The target is a bacterial HEAT repeat domain-containing protein, possibly a single domain of a longer chain, and the binder is a nanobody.

Target sequence: MRDRYEPESAFVKAIIAEEVPLSGSEWADHNLQRLIELTRDDIVSNRDWAAFLLAQEDADTPAVRDALLHAASDREAIVRAEAVLGLAKRDALLA

Starting nanobody: EVQLVESGGGTVQPGGSLRLSCEVSGTSFDIYAMGWDRQAPGKQRELVATIFSAGITAYADSVKGRFAISRDKDKNTVYLEMNNLKPEDTAVYYCDVREVDLETRARYRSWGQGTQVTVSS

Computed backbone of the complex, before any changes:
């Protein structure tokens, strides 16, 4: 009884498939900004995946940290947990 | 095949306690979280508690301070201690496991058949 857990957003699906870059391209900053906005989406699977993908992103910018901080107060416990993990990873790298 | 075996459900009076257990086997990828969802009649399934492999826990607001999740890393077993139970906690409780394929970033959810918890006077 295993279900593949997928977001509803086609944009997020494209990031997972590595068809949409988050770094190393002239469009990467726009794509990263769109992903950050999805941490505030109405749909839980999109917020969950956005926090998860941001947590894995190497870029440590104020915008990413702010998005994870906001997600750490999400109404859904799983989104909060993903955000806390992402923030903890960044604090370890800065220490 | 992923197998999740829940136990520990039952009927208790308001204010009572129960301890749920779930043994997980047959996973194909890295387990990054284990937890409990519940579904009451006529309601949507909701997350109750989850514990990440790093030890971070998260709880639904309705159970904070009353429920405690823990994990035995050696056995891939997750526990839910439920205290001060209320009639609104009545539901089928499902153990779940969240896996990630580190190579592809694919994420998977698996869950068991559920165990009934009934809180009634």
């Amino acid at each position: 009884m295993r279900d593949r857990y997928e977001p509803e957003s086609a944009f997020v699906k494209a990031i997972i498939a590595e068809e949409v870059p988050l770094s190393g391209s002239e469009w990467a900053d726009h794509n990263l900004q769109r992903l950050i906005e999805l941490t505030r989406d109405d749909i839980v699977s999109n917020r969950d995946w956005a926090a998860f993908l941001l947590a894995q992103e190497d870029a440590d910018t104020p915008a990413v940290r702010d998005a994870l901080l906001h997600a750490a107060s999400d109404r859904e416990a799983i989104v909060r947990a993903e955000a806390v993990l992402g923030l903890a990873k960044r604090d370890a790298l800065l220490a | 095949e992923v197998q999740l075996v829940e136990s520990g459900g039952g009927t208790v009076q308001p204010g009572g306690s129960l301890r749920l257990s779930c043994e997980v086997s047959g996973t194909s990828f890295d387990i990054y979280a284990m937890g409990w969802d519940r579904q009451a009649p006529g309601k949507q399934r909701e997350l109750v508690a989850t514990i990440f492999s790093a030890g971070i826990t998260a709880y639904a607001d309705s159970v904070k301070g009353r429920f405690a999740i823990s994990r035995d890393k050696d056995k891939n077993t997750v526990y839910l201690e439920m205290n001060n139970l209320k009639p609104e906690d009545t539901a089928v409780y499902y153990c779940d496991v969240r896996e990630v394929d580190l190579e592809t970033r694919a994420r998977y959810r698996s869950w068991g058949q559920g165990t009934q918890v009934t809180v009634s006077s």

The site has three parts. The target's N-terminal strand runs from Met1 to Arg4 and leads into Tyr5. Beside it lies a helical region containing Ile15, Ile16, Asp48, Trp49, Phe52, Leu53 and Gln56, followed by a largely nonpolar patch of Ala77, Ile78, Ala81, Val84 and Leu85, with Glu82 among them. The nanobody's CDR3 initially meets the strand and the neighboring helices, while CDR2 covers the patch.

All structures and binding effects here are computational estimates that no experiment has tested. Every substitution is made in the nanobody, which is numbered sequentially rather than by an antibody scheme. Each design builds on the running best, initially the starting sequence.

## Design 1

What happens when p.Ala58Arg in CDR2 joins p.Arg107Phe and p.Tyr108Phe in CDR3?

The design scores below the running best. Ala58 originally rests on the target's Ala77, Arg107 forms salt bridges with target Asp48 and Glu82, and Tyr108 lies against target Arg2 and Arg4. The variant has no reliable pose. Losing the salt bridges is a plausible cause, though the three effects cannot be separated.

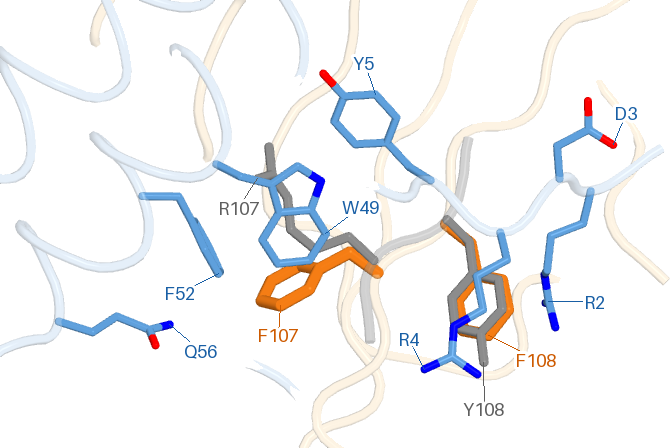
p.Arg107Phe and p.Tyr108Phe laid onto the earlier pose near target Arg2, Arg4 and Trp49, with old side chains gray, new ones orange and target residues blue. Only one of the repeated predictions is pictured each time, with dashes for its possible hydrogen bonds; the discussion ignores those that don't recur across predictions.

## Design 2

How does p.Arg107Ile fare alone?

It is expected to be a weaker binder. Besides pairing with the two acids, Arg107 packs against the target's Tyr5, Trp49 and Phe52 and shares a backbone hydrogen bond with Tyr5. Isoleucine cannot be placed with confidence, which suggests that this pocket needs arginine's reach and charge as well as hydrocarbon surface.

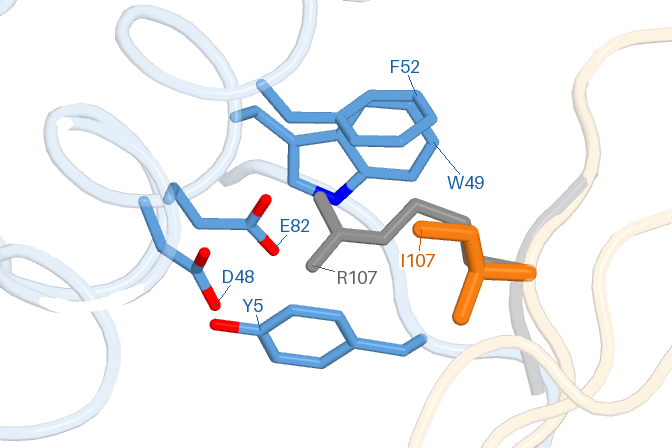
p.Arg107Ile among target Tyr5, Asp48, Trp49, Phe52 and Glu82.

## Design 3

What does p.Phe52Glu do in CDR2?

It scores level with the running best and is not kept. The nanobody's Phe52 covers target Ile78, Ala81, Glu82 and Leu85, whereas glutamate only grazes Leu85 and Lys89. Nanobody Arg105 also loses its hydrogen bond to target Ile16 and its packing on Leu53. The contacts do not explain why these losses cost so little.

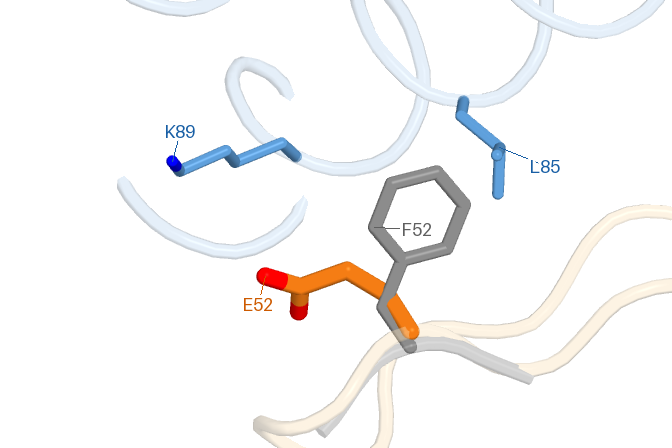
p.Phe52Glu near target Leu85 and Lys89, with the old binder laid onto the new pose.

## Design 4

What comes of combining p.Ile56Phe and p.Ala58Met in CDR2 with p.Arg105Val in CDR3?

A weaker binder is expected. Ile56 and Ala58 sit on the target's nonpolar patch, while Arg105 hydrogen-bonds to the backbone of target Ile15 and Ile16. Valine's side chain cannot make those bonds, and the larger CDR2 residues may crowd the patch, but the model settles on no arrangement that would show which matters.

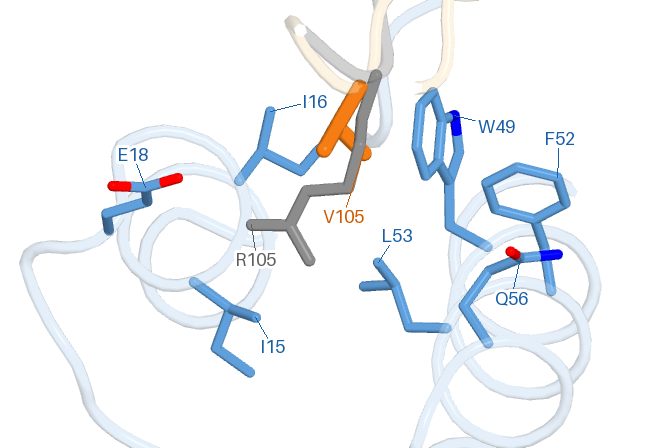
p.Arg105Val beside target Ile15, Ile16 and Leu53.

## Design 5

How do p.Gly26Phe in CDR1 and p.Glu99Arg in CDR3 affect the prediction?

The pair scores below the running best, and its placement is uncertain. Gly26 has no lasting contact with the target, but Glu99 forms a salt bridge with target Arg2. Reversing that charge probably turns attraction into repulsion, although replacing a flexible glycine could also contribute.

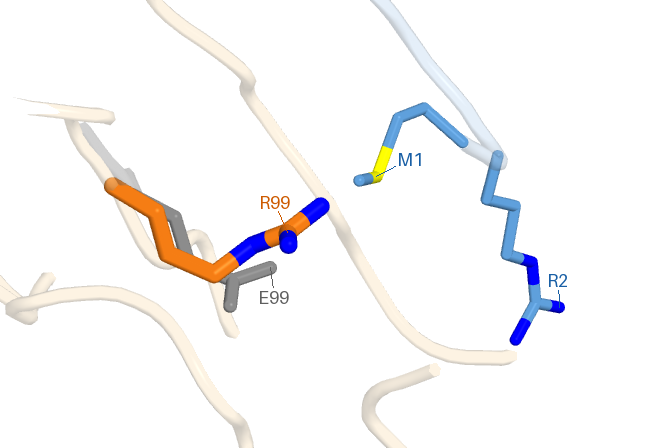
p.Glu99Arg next to target Met1 and Arg2.

## Design 6

What is the effect of p.Ile56Phe by itself?

This design is expected to be a weaker binder. Ile56 fits against the target's Val84 and Leu85, while the phenylalanine version yields no trustworthy complex. Both side chains are hydrophobic, so the ring's size or shape is the likely obstacle. This substitution could be enough to account for design 4.

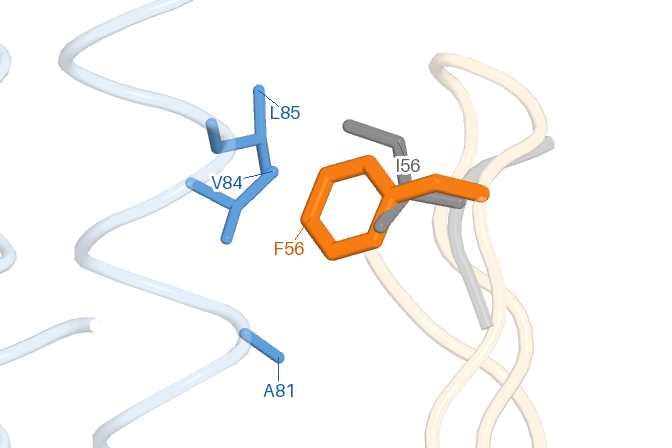
p.Ile56Phe facing target Ala81, Val84 and Leu85.

## Design 7

What follows from p.Phe52Trp and p.Ile56Trp in CDR2, together with p.Arg109Lys in CDR3?

The combination scores below the running best, with its docking unresolved. Two bulky rings replace residues that share the surface around target Leu85, and may not fit there. Arg109 pairs its backbone with target Asp3, which lysine could also do in principle, so crowding in CDR2 is the more natural inference.

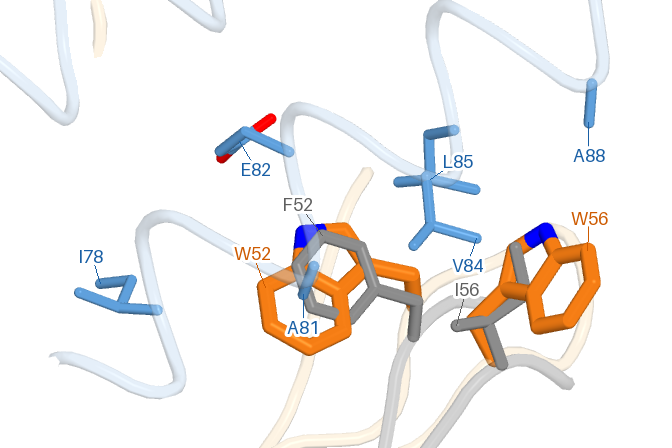
p.Phe52Trp and p.Ile56Trp over target Ile78, Ala81, Val84 and Leu85.

## Design 8

Where do the CDR3 substitutions p.Arg107Glu and p.Tyr108Val leave the design?

They leave it below the running best in score, without a dependable pose. Glutamate would bring negative charge to where arginine pairs with the target's Asp48 and Glu82. Valine also offers less surface than tyrosine to target Arg2 and Arg4. Either change could hurt.

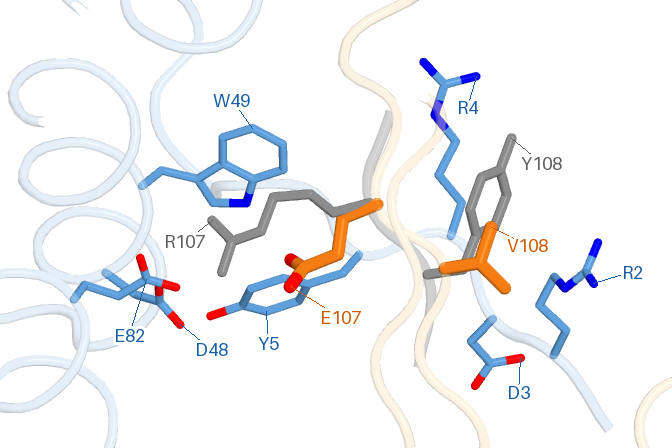
p.Arg107Glu and p.Tyr108Val laid onto the earlier pose near target Arg2, Arg4, Asp48 and Glu82.

## Design 9

Does p.Thr27Val in CDR1 make a difference?

The score is essentially unchanged, and the running best stays. Neither threonine nor the similarly sized valine holds a steady contact with the target. Elsewhere, nanobody Arg105 loses its hydrogen bond to the backbone of target Ile16, apparently at little cost.

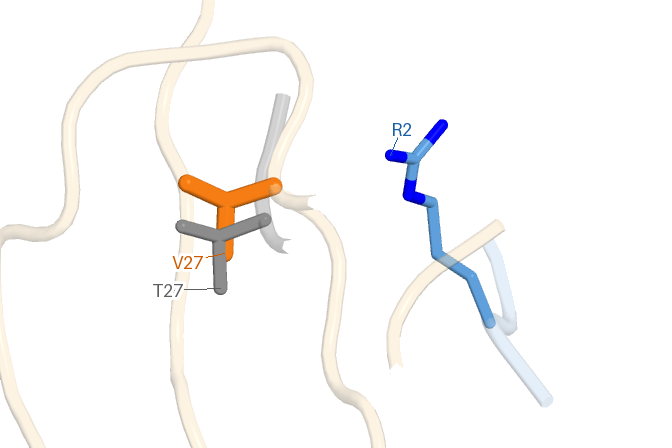
p.Thr27Val with target Arg2.

## Design 10

How does CDR3 respond to p.Thr104Pro, p.Tyr108Arg and p.Ser110Thr?

The result is expected to be a weaker binder. Thr104 only brushes target Ile16, while Tyr108 and Ser110 both lie against target Arg2. No convincing complex emerges. An arginine facing the target's Arg2 and Arg4 may be repelled, and proline may distort the loop.

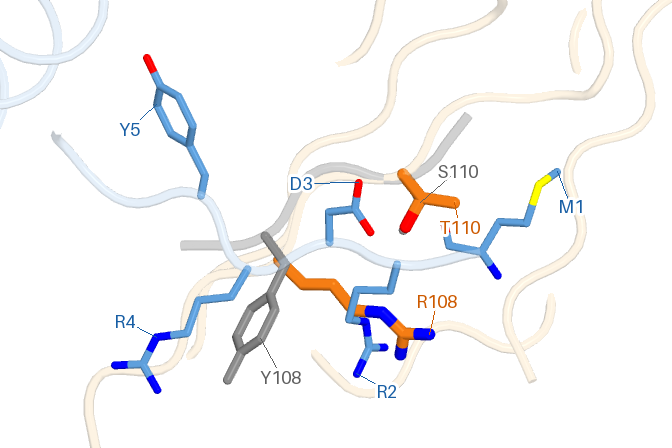
p.Tyr108Arg and p.Ser110Thr laid onto the earlier pose along target Met1 to Tyr5.

## Design 11

What about p.Phe52Arg in CDR2 paired with p.Arg107Tyr in CDR3?

This pairing scores below the running best, and its new contacts cannot be established. Tyrosine might suit the aromatic target residues around Arg107, but it cannot replace the salt bridges. Arginine at nanobody position 52 also puts charge on a mostly nonpolar patch, though the neutral result with glutamate there makes position 107 the likelier cause.

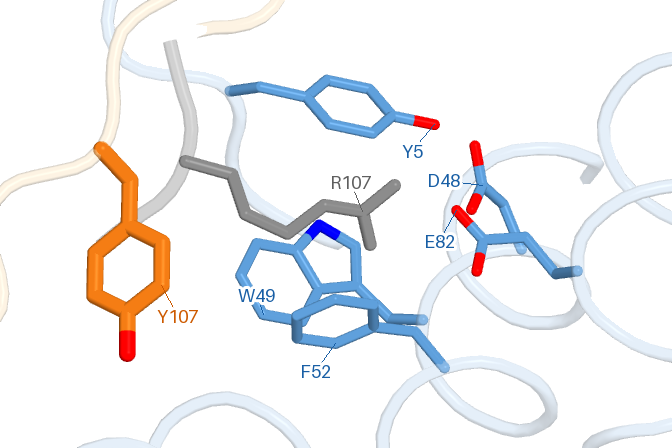
p.Arg107Tyr laid onto the earlier pose among target Asp48, Trp49, Phe52 and Glu82.

## Design 12

What do p.Tyr108Ser and p.Ser110Asn do to CDR3?

They give what is expected to be a weaker binder, with no well-defined pose. Serine removes the ring that lies against the target's Arg2 and Arg4, and asparagine adds bulk where Ser110 meets Arg2. Either might loosen the loop's fit along the strand.

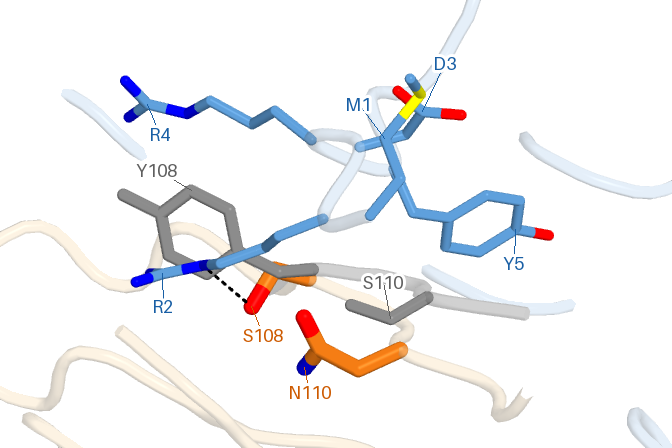
p.Tyr108Ser and p.Ser110Asn beside target Arg2, Asp3 and Arg4.

## Design 13

How does p.Gly26Ser in CDR1 fare with p.Arg105Ser and p.Ala106Gly in CDR3?

The design scores below the running best. Gly26 has no stable target partner and Ala106 merely skims target Arg4, but Arg105 reaches target Ile15, Ile16 and Leu53. Serine is probably too short to do so, and the new glycine may loosen the loop. The pose is too uncertain to check either idea.

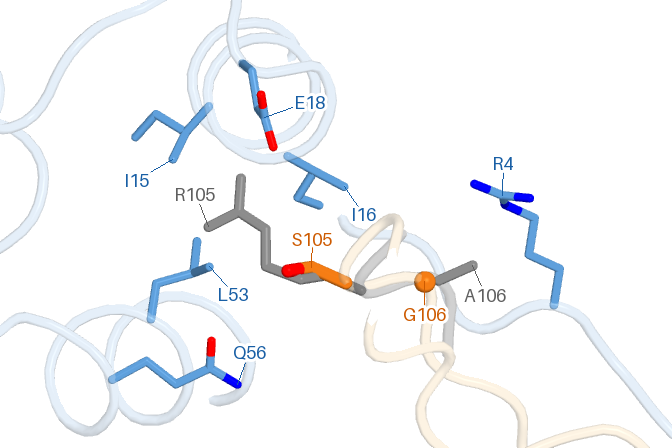
p.Arg105Ser and p.Ala106Gly near target Arg4, Ile15, Ile16 and Leu53.

## Design 14

What does the single CDR2 substitution p.Ala54Asp bring?

The expectation is a weaker binder. Ala54 lightly touches the target's Leu85, and with aspartate the model finds no secure placement. A charged group beside leucine may have to shed water without gaining a partner, so even a marginal contact can be sensitive to chemistry.

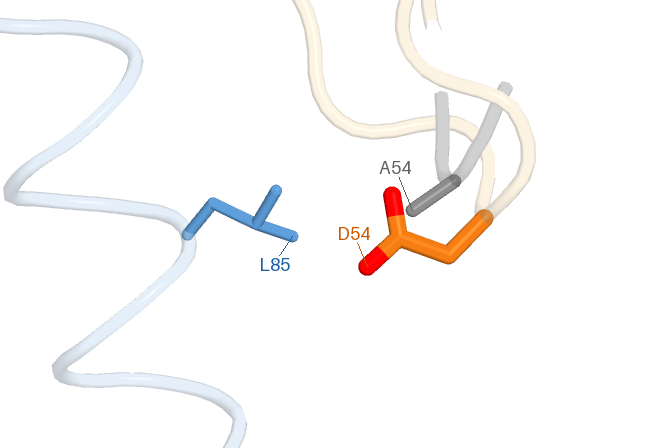
p.Ala54Asp beside target Leu85.

## Design 15

How does p.Asp101Tyr in CDR3 compare?

It scores above the running best and takes its place. Asp101 has no consistent target contact, and tyrosine only brushes target Arg2. The larger changes lie elsewhere: nanobody Tyr32 now packs on target Phe52 and Glu82 and hydrogen-bonds to Glu82. Meanwhile, nanobody Phe29 leaves Arg2, and Arg105 loses its bond to target Ile16 and its packing on Leu53. The benefit seems indirect, perhaps through repositioned loops.

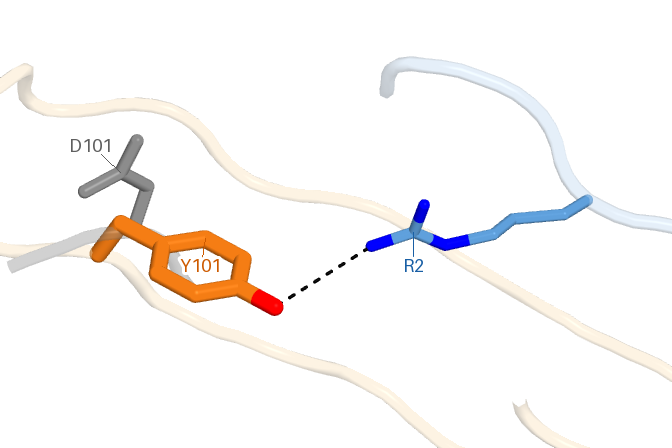
p.Asp101Tyr near target Arg2.

## Design 16

With Tyr101 in place, what do p.Tyr32Phe in CDR1 and p.Ala54Ile and p.Ile56Leu in CDR2 do?

The design is expected to be a stronger binder, and all three are carried forward. Phe32 gives up tyrosine's hydrogen bond to target Glu82 and its contact with target Phe52, but adds Ile78 and Ala81 to its packing on Glu82 and Leu85. Ile54 covers target Ala81, Val84 and Leu85, where alanine hardly reached, and Leu56 moves from Val84 and Leu85 to Ala81.

Elsewhere, nanobody Leu102 meets target Phe52, while nanobody Leu47 leaves target Ala77 and Ile78. Fuller coverage of the nonpolar patch is a reasonable explanation, but no single substitution can take the credit.

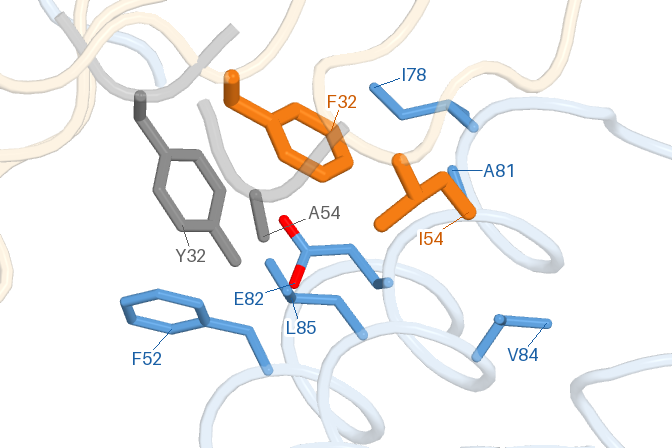
p.Tyr32Phe and p.Ala54Ile against target Ile78, Ala81, Glu82, Val84 and Leu85.

## Design 17

What results from p.Phe29His, p.Phe52Asp and p.Tyr108Asn, one in each CDR?

The design scores far below the running best and has no credible pose. Phe29 is no longer in steady contact, but the nanobody's Phe52 now rests on target Ala77, Ile78 and Ala81, and Tyr108 still lies against target Arg2 and Arg4. Removing both contacting rings may cost too much packing. Since glutamate at position 52 is tolerated in the starting design, charge there is not an established cause.

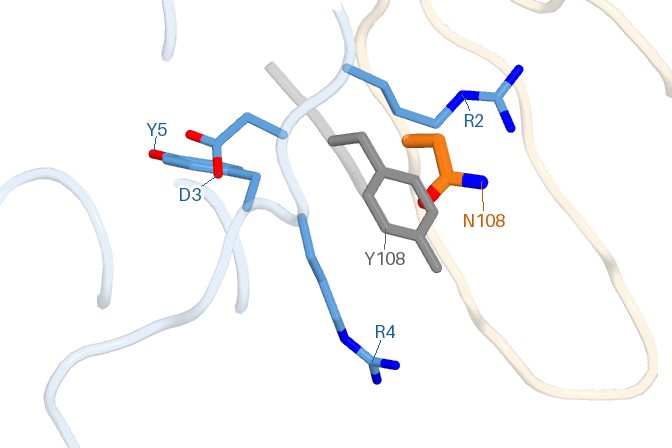
p.Tyr108Asn beside target Arg2, Asp3, Arg4 and Tyr5.

## Design 18

How do p.Val100Asn and p.Leu102Val in CDR3 work out?

Together they score above the running best, and both are kept. Asn100 retains valine's packing on the target's Phe52 and adds a hydrogen bond to target Glu82. Val102 also stays on that ring and gains contact with target Gln56. Giving Glu82 a polar partner without sacrificing packing may explain the gain, though neither substitution is tested alone.

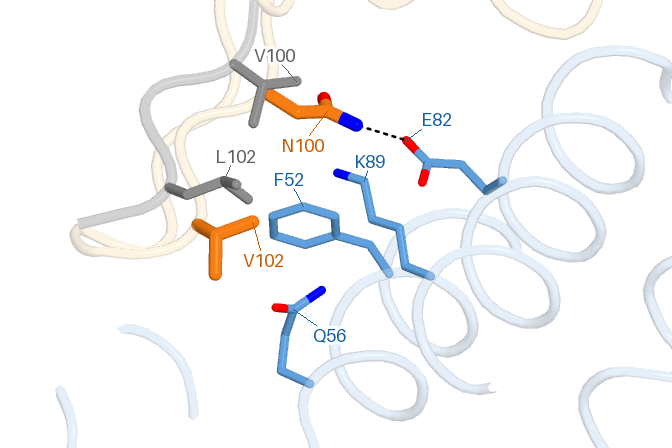
p.Val100Asn and p.Leu102Val near target Phe52, Gln56 and Glu82.

## Design 19

What is the effect of p.Phe32His in CDR1 with p.Tyr108Phe and p.Ser110Gly in CDR3?

This design is expected to be a weaker binder than the running best. His32 hydrogen-bonds to target Glu82 but loses phenylalanine's packing across the patch. Phe108 keeps target Arg2 and Arg4 and adds Asp3, while Gly110 trades serine's packing on Arg2 for a faint touch of Met1 and Arg2. The lost packing probably outweighs the new bond.

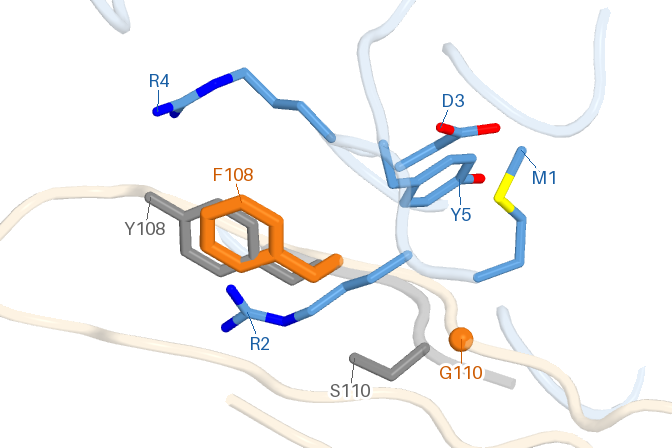
p.Tyr108Phe and p.Ser110Gly along target Met1 to Tyr5.

## The best design and what the target favors

Design 18 is the best overall, carrying p.Tyr32Phe, p.Ala54Ile, p.Ile56Leu, p.Val100Asn, p.Asp101Tyr and p.Leu102Val. It scores far above the starting nanobody, and its predicted interface is moderately confident.

Final nanobody: EVQLVESGGGTVQPGGSLRLSCEVSGTSFDIFAMGWDRQAPGKQRELVATIFSIGLTAYADSVKGRFAISRDKDKNTVYLEMNNLKPEDTAVYYCDVRENYVETRARYRSWGQGTQVTVSS

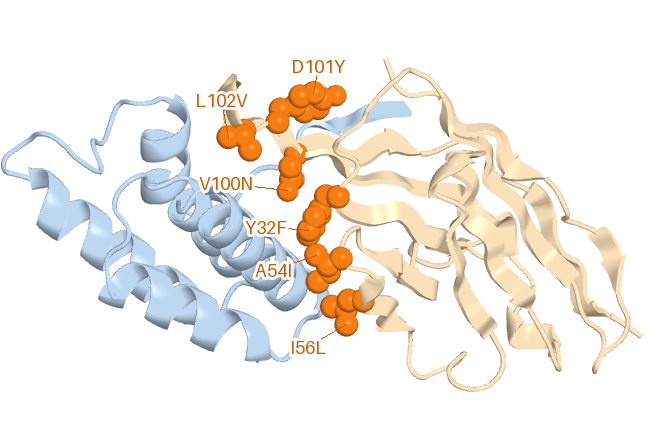
The final complex, with the target pale blue, the binder pale orange and side chains that differ from the start as orange spheres.

Along the target's N-terminal strand, the predictions favor backbone pairing by nanobody Arg107, Arg109 and Trp111, with acidic Glu99 facing target Arg2 and a ring at position 108 against Arg2 and Arg4. Arg107 appears especially important, combining salt bridges to target Asp48 and Glu82 with aromatic packing, and every design replacing it scores lower. Nanobody Arg105 also seems worth keeping for its reach to target Ile15, although it is only ever replaced in combination.

On the helices, the predictions favor nonpolar side chains at nanobody positions 32, 54 and 56, here phenylalanine, isoleucine and leucine. The nanobody's Phe52 shares that patch but seems less essential. Asn100 and Val102 suit the target's Phe52, with asparagine also serving target Glu82, while Tyr101 appears to help indirectly. The predictions argue against an acid at position 54, an aromatic ring at 56 and losing the positive charge at 107, and less firmly against placing arginines opposite the target's own.